Scientist: The target is a CENP-V/GFA domain-containing protein from Botryosphaeriaceae.

Target sequence: MSYTGGCQCGKVKYTFTSEPIHTALCYCTNCQRQTGSTNTASLTVAQQSFTSTGAAPKVYSRKSDAGADVHNHFCGDCGTTCWLTGTLADSVGMLNVRIGTLDDLTLNQKWAPKMEVYCREKYAWLPKLEGTKAFDAMVTAEAIEPFKKGAQ

Starting minibinder: GDDDEEELAEMSLKLLAEYFKIFYEMAKDYMSDEDRKEFEEALKKGDPKKYPDLFQIIEKAAENEDFQKKYKDEFEELMDLLLAYMDELLFQ

In silico complex, binder last:
Amino acid sequence: MSYTGGCQCGKVKYTFTSEPIHTALCYCTNCQRQTGSTNTASLTVAQQSFTSTGAAPKVYSRKSDAGADVHNHFCGDCGTTCWLTGTLADSVGMLNVRIGTLDDLTLNQKWAPKMEVYCREKYAWLPKLEGTKAFDAMVTAEAIEPFKKGAQ
Amino acid sequence: GDDDEEELAEMSLKLLAEYFKIFYEMAKDYMSDEDRKEFEEALKKGDPKKYPDLFQIIEKAAENEDFQKKYKDEFEELMDLLLAYMDELLFQ
């Protein structure tokens, strides 16, 4: 199945064919500034399934909190951010799509976020969503340790 | 510096690989022979570009009723940690 989306003015367009690996809201301060709002809502998809099909976007690059390059692909005419790539994301074959740029609005319901990350920076007047797993901050390396001991 | 960034990236990718290794050990007996070979090859080559395909293999194996009886809670907790870590590491 092919899913489509694009920017507000319609010049930047994309397709992808994979189901999302992950759906999340992010409340970090970078996401707040990028949107001029409270948070982002994104899908993680397989990069191999994704194709830019319209005008070439402009790219804004920054460092993530973990020190990786993150590349924000946005329409140079209307300013809409459509997808993100990055040096680590590219190395693992993954790409983020901003859910608000999908053409089919029913997909926003189908792919409701399953996770909320960086909740320590979430505004207090926003509720926790039903059915999500919430994380205050970046998952640490120690989180995996209980699972290593069970695997001899 | 640039050397520090490369070192951090290597450590981060190594931790991601640890997640996939643990999922493999948890689910390998519930994979088809073809899926097991594909997973093992991706882990041996250290080719993280295959990770999206590995998610599909893991989720397919986890649909097995005997897997769920034994591992459901542990699997879900570890998957939540992986997905949060990955989202934060790669994009935030």

All structures and binding outcomes here are computational predictions, and none has been measured.

The first mutant changes the binder's Y to W at position 19, L to D at 83 and E to W at 88. What do the original residues touch?

Colleague: Y19 rests on the target's I144 and L83 on its H22, while E88 lies against its V117, Y118 and M138 and hydrogen-bonds to its V139 backbone. The mutant is predicted to bind far more weakly. W88 loses that bond and D83 puts a charge where leucine packed; either could contribute.

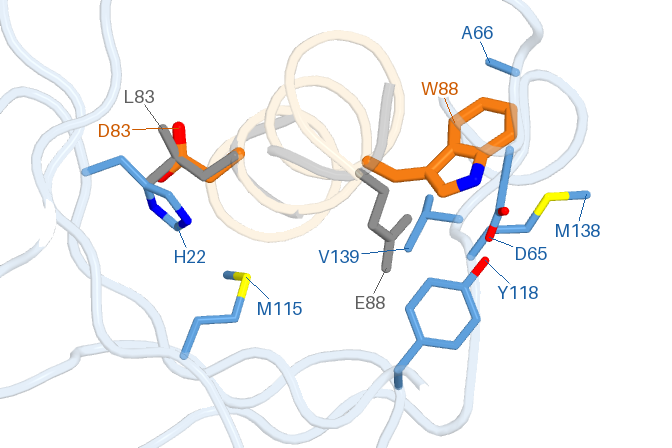
E to W at 88 and L to D at 83 near target H22, Y118, M138 and V139, with old side chains gray, new ones orange and target residues blue. Each close-up shows one of several predicted models, with close polar atoms joined by dashes; a bond that most other predictions lack is treated as absent in the text.

Scientist: What about just Y to M at position 19, against the target's I144?

Colleague: That is predicted to impair binding. Methionine still reaches I144, but the binder's I22 loses touch with it. The tyrosine ring may support the surrounding packing better.

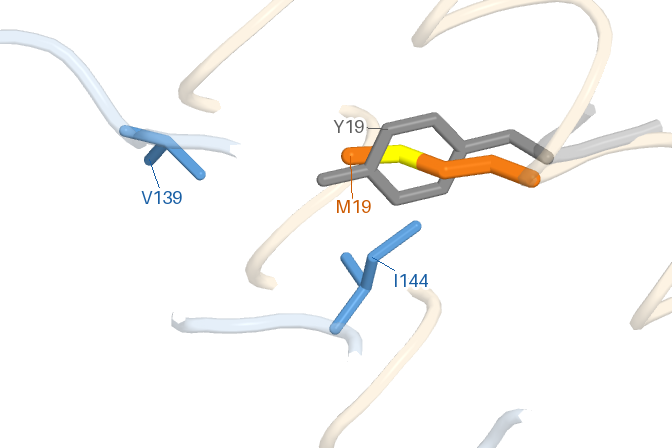
Y to M at 19, with target V139 and I144.

Scientist: And L to F at position 13, I to V at 22 and K to M at 49?

Colleague: L13 touches the target's L88, I22 meets its I144, F147 and K148, and K49 shares a backbone hydrogen bond with its S91. Predicted binding is much weaker. F13 moves to the target's S91 and V92, V22 loses I144, and M49 has no stable contact. Their effects can't be separated.

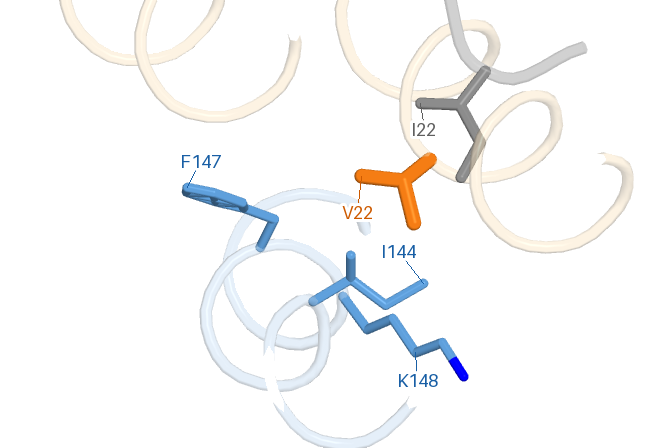
I to V at 22, with target I144, F147 and K148.

Scientist: Next is L to K at position 8, L to E at 81 and L to A at 90.

Colleague: L8 only grazes the target's A66, but L81 sits against its F135, A143 and F147, and L90 against its L88, A89, V92 and M94. These replacements are predicted to impair binding severely. E81 hardly reaches its partners and A90 keeps only A89, so thinning two hydrophobic clusters is the likely cost.

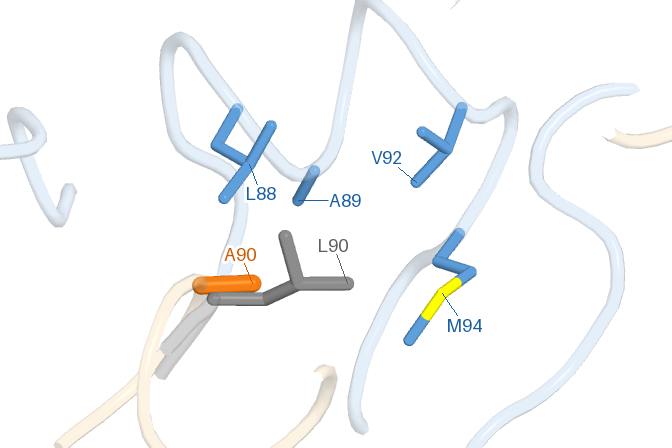
L to A at 90, with target L88, A89, V92 and M94.

Scientist: E5 forms a salt bridge with the target's K63. How does E to D at position 5 fare?

Colleague: Predicted binding is essentially unchanged. The shorter acid keeps the bridge, so either length seems adequate.

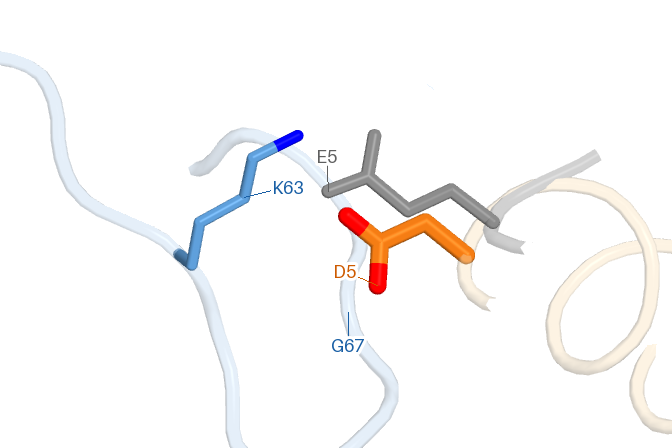
E to D at 5, with target K63 and G67.

Scientist: Take A to Y at position 9, D to H at 87 and F to S at 91.

Colleague: A9 brushes the target's L88, D87 touches its H22, and F91 nestles among its L84, A89, L95 and N96, with a backbone hydrogen bond to its R62. The mutant is predicted to bind much more weakly. Y9 gains a hydrogen bond to the target's S91, and H87 moves to its A24 and S42, but the new serine touches only its C26. Losing the ring's packing may outweigh the gains.

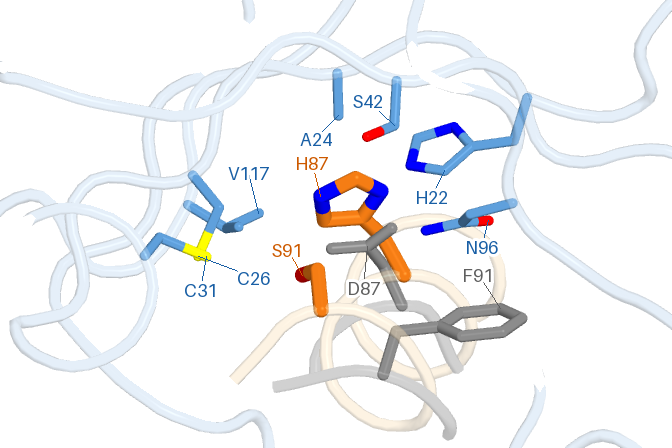
F to S at 91 and D to H at 87, with target H22, A24, C26, S42 and N96.

Scientist: What about K to E at position 49, E to L at 88 and F to A at 91?

Colleague: K49 and E88 hydrogen-bond to the target's backbone at S91 and V139, and F91 fills the site by its L84 and L95. Together the replacements are predicted to impair binding greatly. Both bonds vanish, and alanine at 91 keeps only its backbone bond to the target's R62. This again suggests that E88 and F91 matter, though neither is isolated.

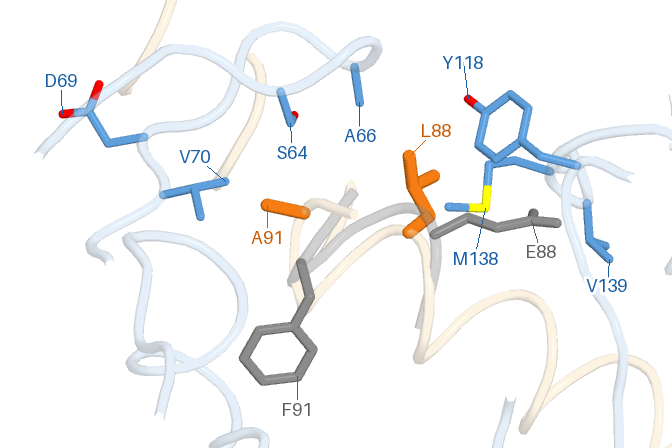
F to A at 91 and E to L at 88, with target S64, V70, Y118, M138 and V139.

Scientist: And L to H at position 83, Y to V at 85 and L to Y at 90?

Colleague: L83 contacts the target's H22, Y85 its M138 and V139, and L90 the patch running from its L88 to M94. Binding is predicted to be far weaker. H83 adds a hydrogen bond to H22, but V85 loses M138 and Y90 loses M94. One polar bond apparently cannot offset poorer hydrophobic fit.

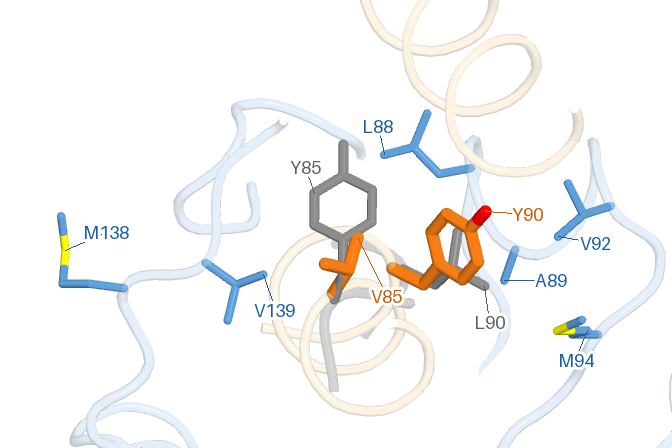
L to Y at 90 and Y to V at 85, with target L88, V92, M94, M138 and V139.

Scientist: What does D to Q at position 87 do alone, given that D87 touches the target's H22?

Colleague: It is predicted to leave binding much as it is. Q87 trades H22 for the target's A24 and a hydrogen bond to its N96, seemingly an even exchange.

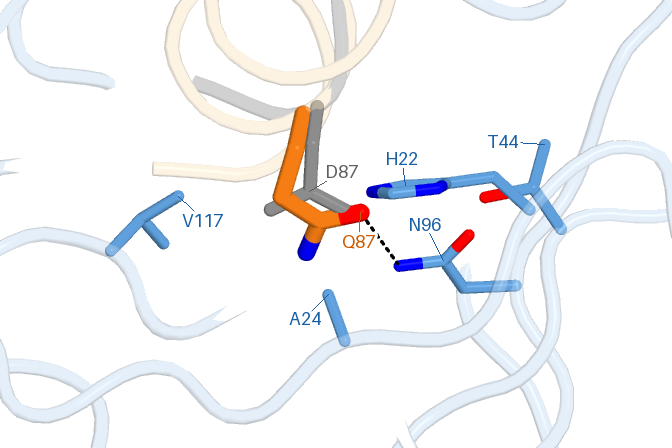
D to Q at 87, with target H22, A24 and N96.

Scientist: Consider F to I at position 55, L to Y at 89 and Q to L at 92.

Colleague: F55 lies on the target's I21 and M94, and L89 on its L88 and M138. Q92 touches its C26 and Y118, with backbone bonds to its R62 and D65. Predicted binding holds about level. I55 loses M94 and L92 loses those bonds, while Y89 hydrogen-bonds to the target's V139 backbone. Gains and losses may cancel.

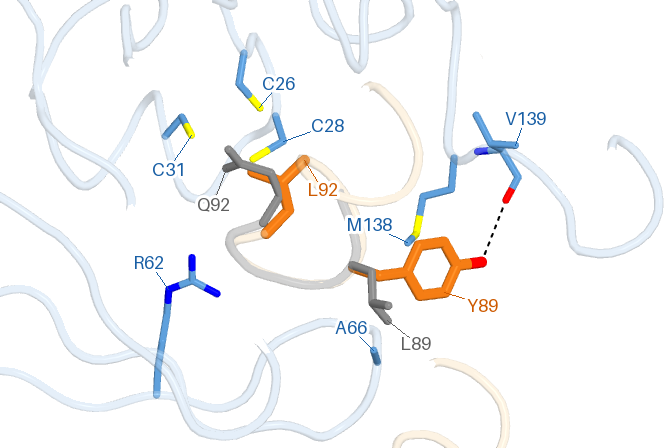
Q to L at 92 and L to Y at 89, with target C26, C28, A66, M138 and V139.

Scientist: Suppose Q to L at position 92 comes with E to S at 74 and L to Y at 78.

Colleague: E74 and L78 both lean on the target's F147, and Q92 sits by its C26 and Y118. This mutant is predicted to bind more weakly. S74 nearly lets go of F147, and Y78 reaches the target's I144 as the binder's L15 and I22 lose it. Since L92 was just tolerated, that crowded patch is the likelier cause.

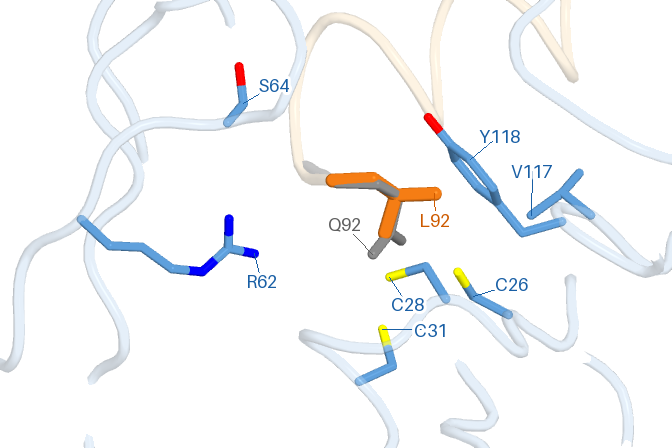
Q to L at 92, with target C26, R62 and Y118.

Scientist: And S to N at position 12, where serine has no stable contact?

Colleague: No real change in binding is predicted. N12 merely skims the target's A66, probably too lightly to matter.

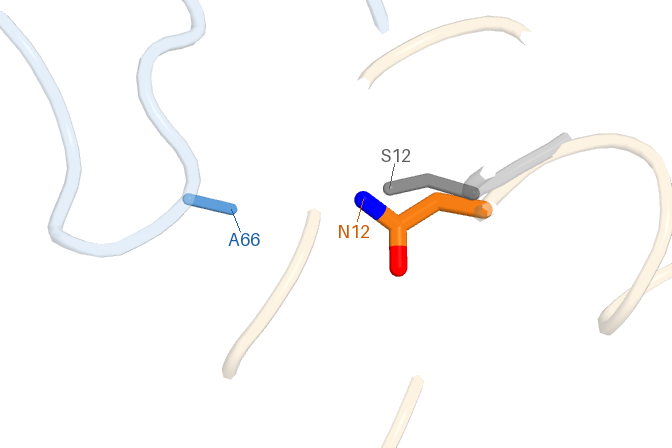
S to N at 12, with target A66.

Scientist: How about I to L at position 22, F to L at 55 and D to E at 87?

Colleague: I22 meets the target's I144, F147 and K148, F55 its I21 and M94, and D87 its H22. The mutant is predicted to bind about as tightly as the current lead, still the starting design. L22 keeps its partners, L55 loosens, and E87 hydrogen-bonds to the target's N96. These positions seem to accept similar chemistry.

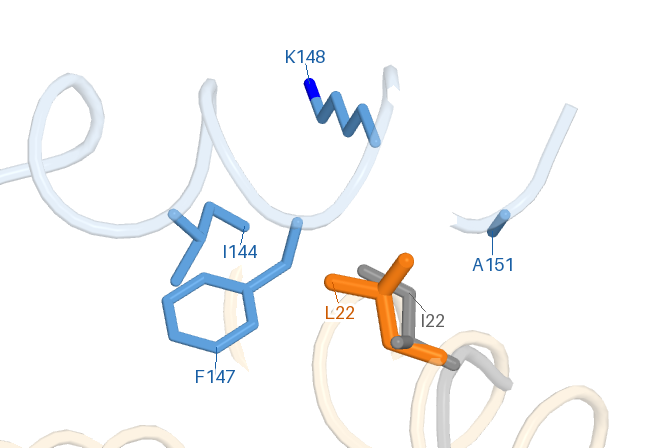
I to L at 22, with target I144, F147 and K148.

Scientist: Then Y to E at position 19, L to P at 78 and A to L at 84?

Colleague: Y19 rests on the target's I144, L78 on its F147, and A84 on its M115 and F135. The set is predicted to impair binding. The binder shifts on the target, E19 leaves I144 and P78 loses steady contact, although L84 reaches the target's V117 and V139. Proline may distort the helix, and the larger leucine may force the shift.

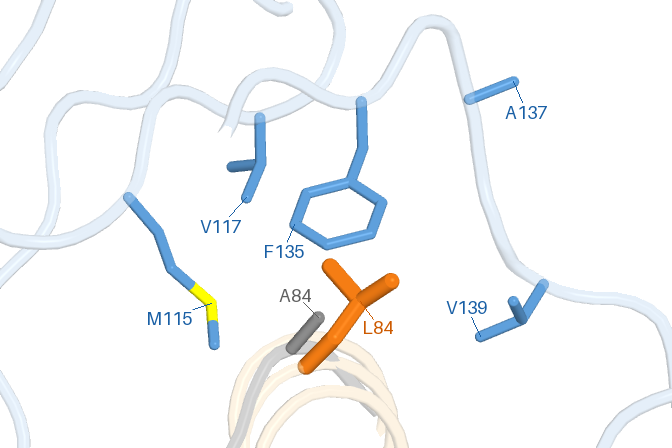
A to L at 84, with target M115, V117, F135 and V139.

Scientist: What of A to V at position 9, I to V at 22 and D to Q at 87?

Colleague: A9 grazes the target's L88, I22 meets its I144, F147 and K148, and D87 touches its H22. This mutant is predicted to bind more tightly and becomes the current lead, with all three replacements carried forward. V9 settles against L88, V22 keeps its partners, and Q87 hydrogen-bonds to the target's N96. Q87 alone was neutral, so added packing at 9 is a plausible but unisolated cause.

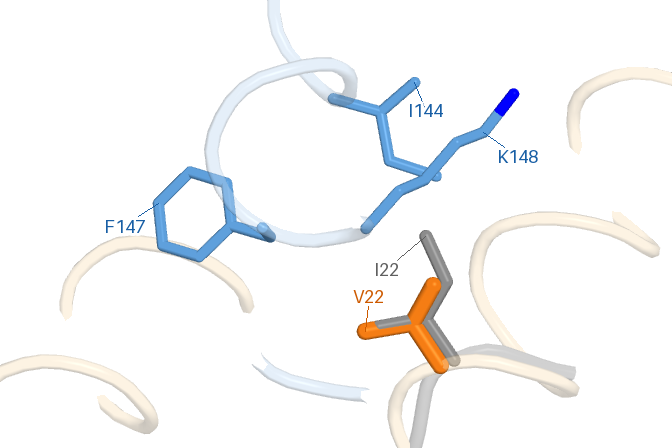
I to V at 22, with target I144, F147 and K148.

Scientist: On that lead, what about E to M at position 74, beside the target's F147?

Colleague: Predicted binding barely moves, so E74 stays. M74 keeps F147 and adds the target's G150, apparently with little benefit.

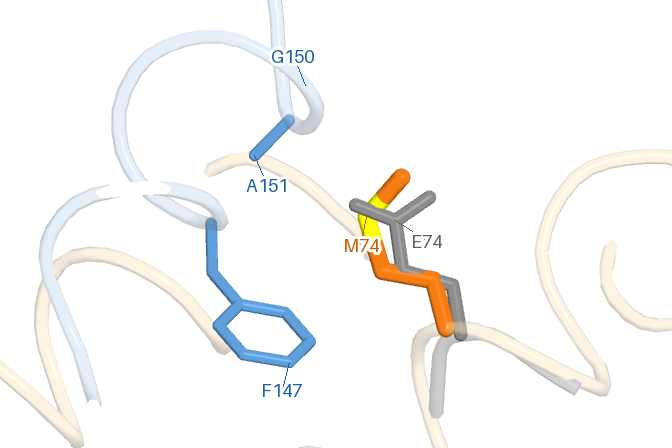
E to M at 74, with target F147, G150 and A151.

Scientist: And P to S at position 48, where proline lies against the target's S91 and V92?

Colleague: That is predicted to improve binding, and it is kept. S48 retains V92 and hydrogen-bonds to the target's S91 backbone. Unlike proline, serine can donate such a bond, which probably explains the gain.

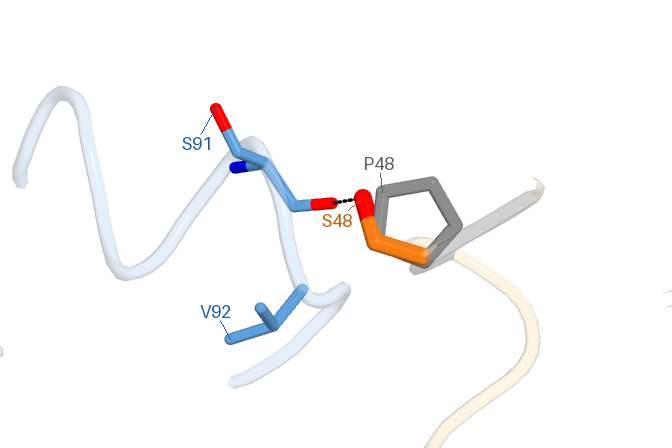
P to S at 48, with target S91 and V92.

Scientist: Which design is best overall?

Colleague: That last mutant, carrying V9, V22, S48 and Q87. It is predicted to bind more tightly than the start, and its modelled interface is confident.

Final sequence: GDDDEEELVEMSLKLLAEYFKVFYEMAKDYMSDEDRKEFEEALKKGDSKKYPDLFQIIEKAAENEDFQKKYKDEFEELMDLLLAYMQELLFQ

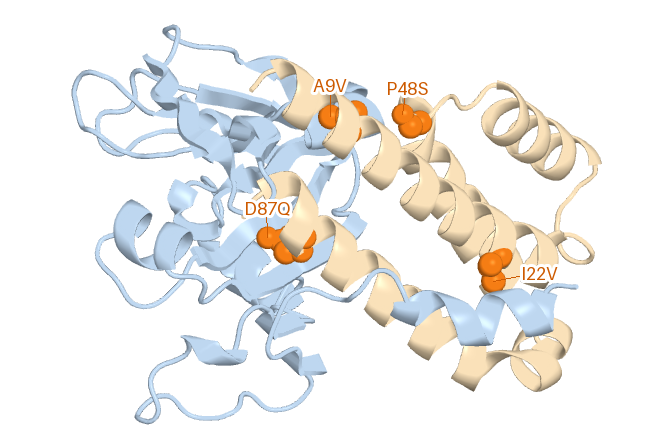
The final complex, with the target pale blue, the binder pale orange and side chains that differ from the start as orange spheres.

Scientist: So what does this target want from a binder?

Colleague: The predictions favor hydrophobic packing along the binder's fourth helix: L81 against the target's F147, Y85 on its M138 and V139, L90 by its V92 and M94, and an aromatic F91 by its L84 and L95. They also favor E88 bonding to the target's V139 backbone. This evidence comes from combined replacements, so individual contributions are uncertain.

Single replacements support tyrosine at 19 on the target's I144, serine at 48 beside its S91, and either acid at 5 facing its K63. Modest aliphatic side chains appear to suit binder positions 9 and 22, while 87 accepts D, E or Q. The predictions argue against shrinking or charging the hydrophobic anchors, putting tyrosine at 90 or proline at 78, and giving up the hydrogen bond at 88.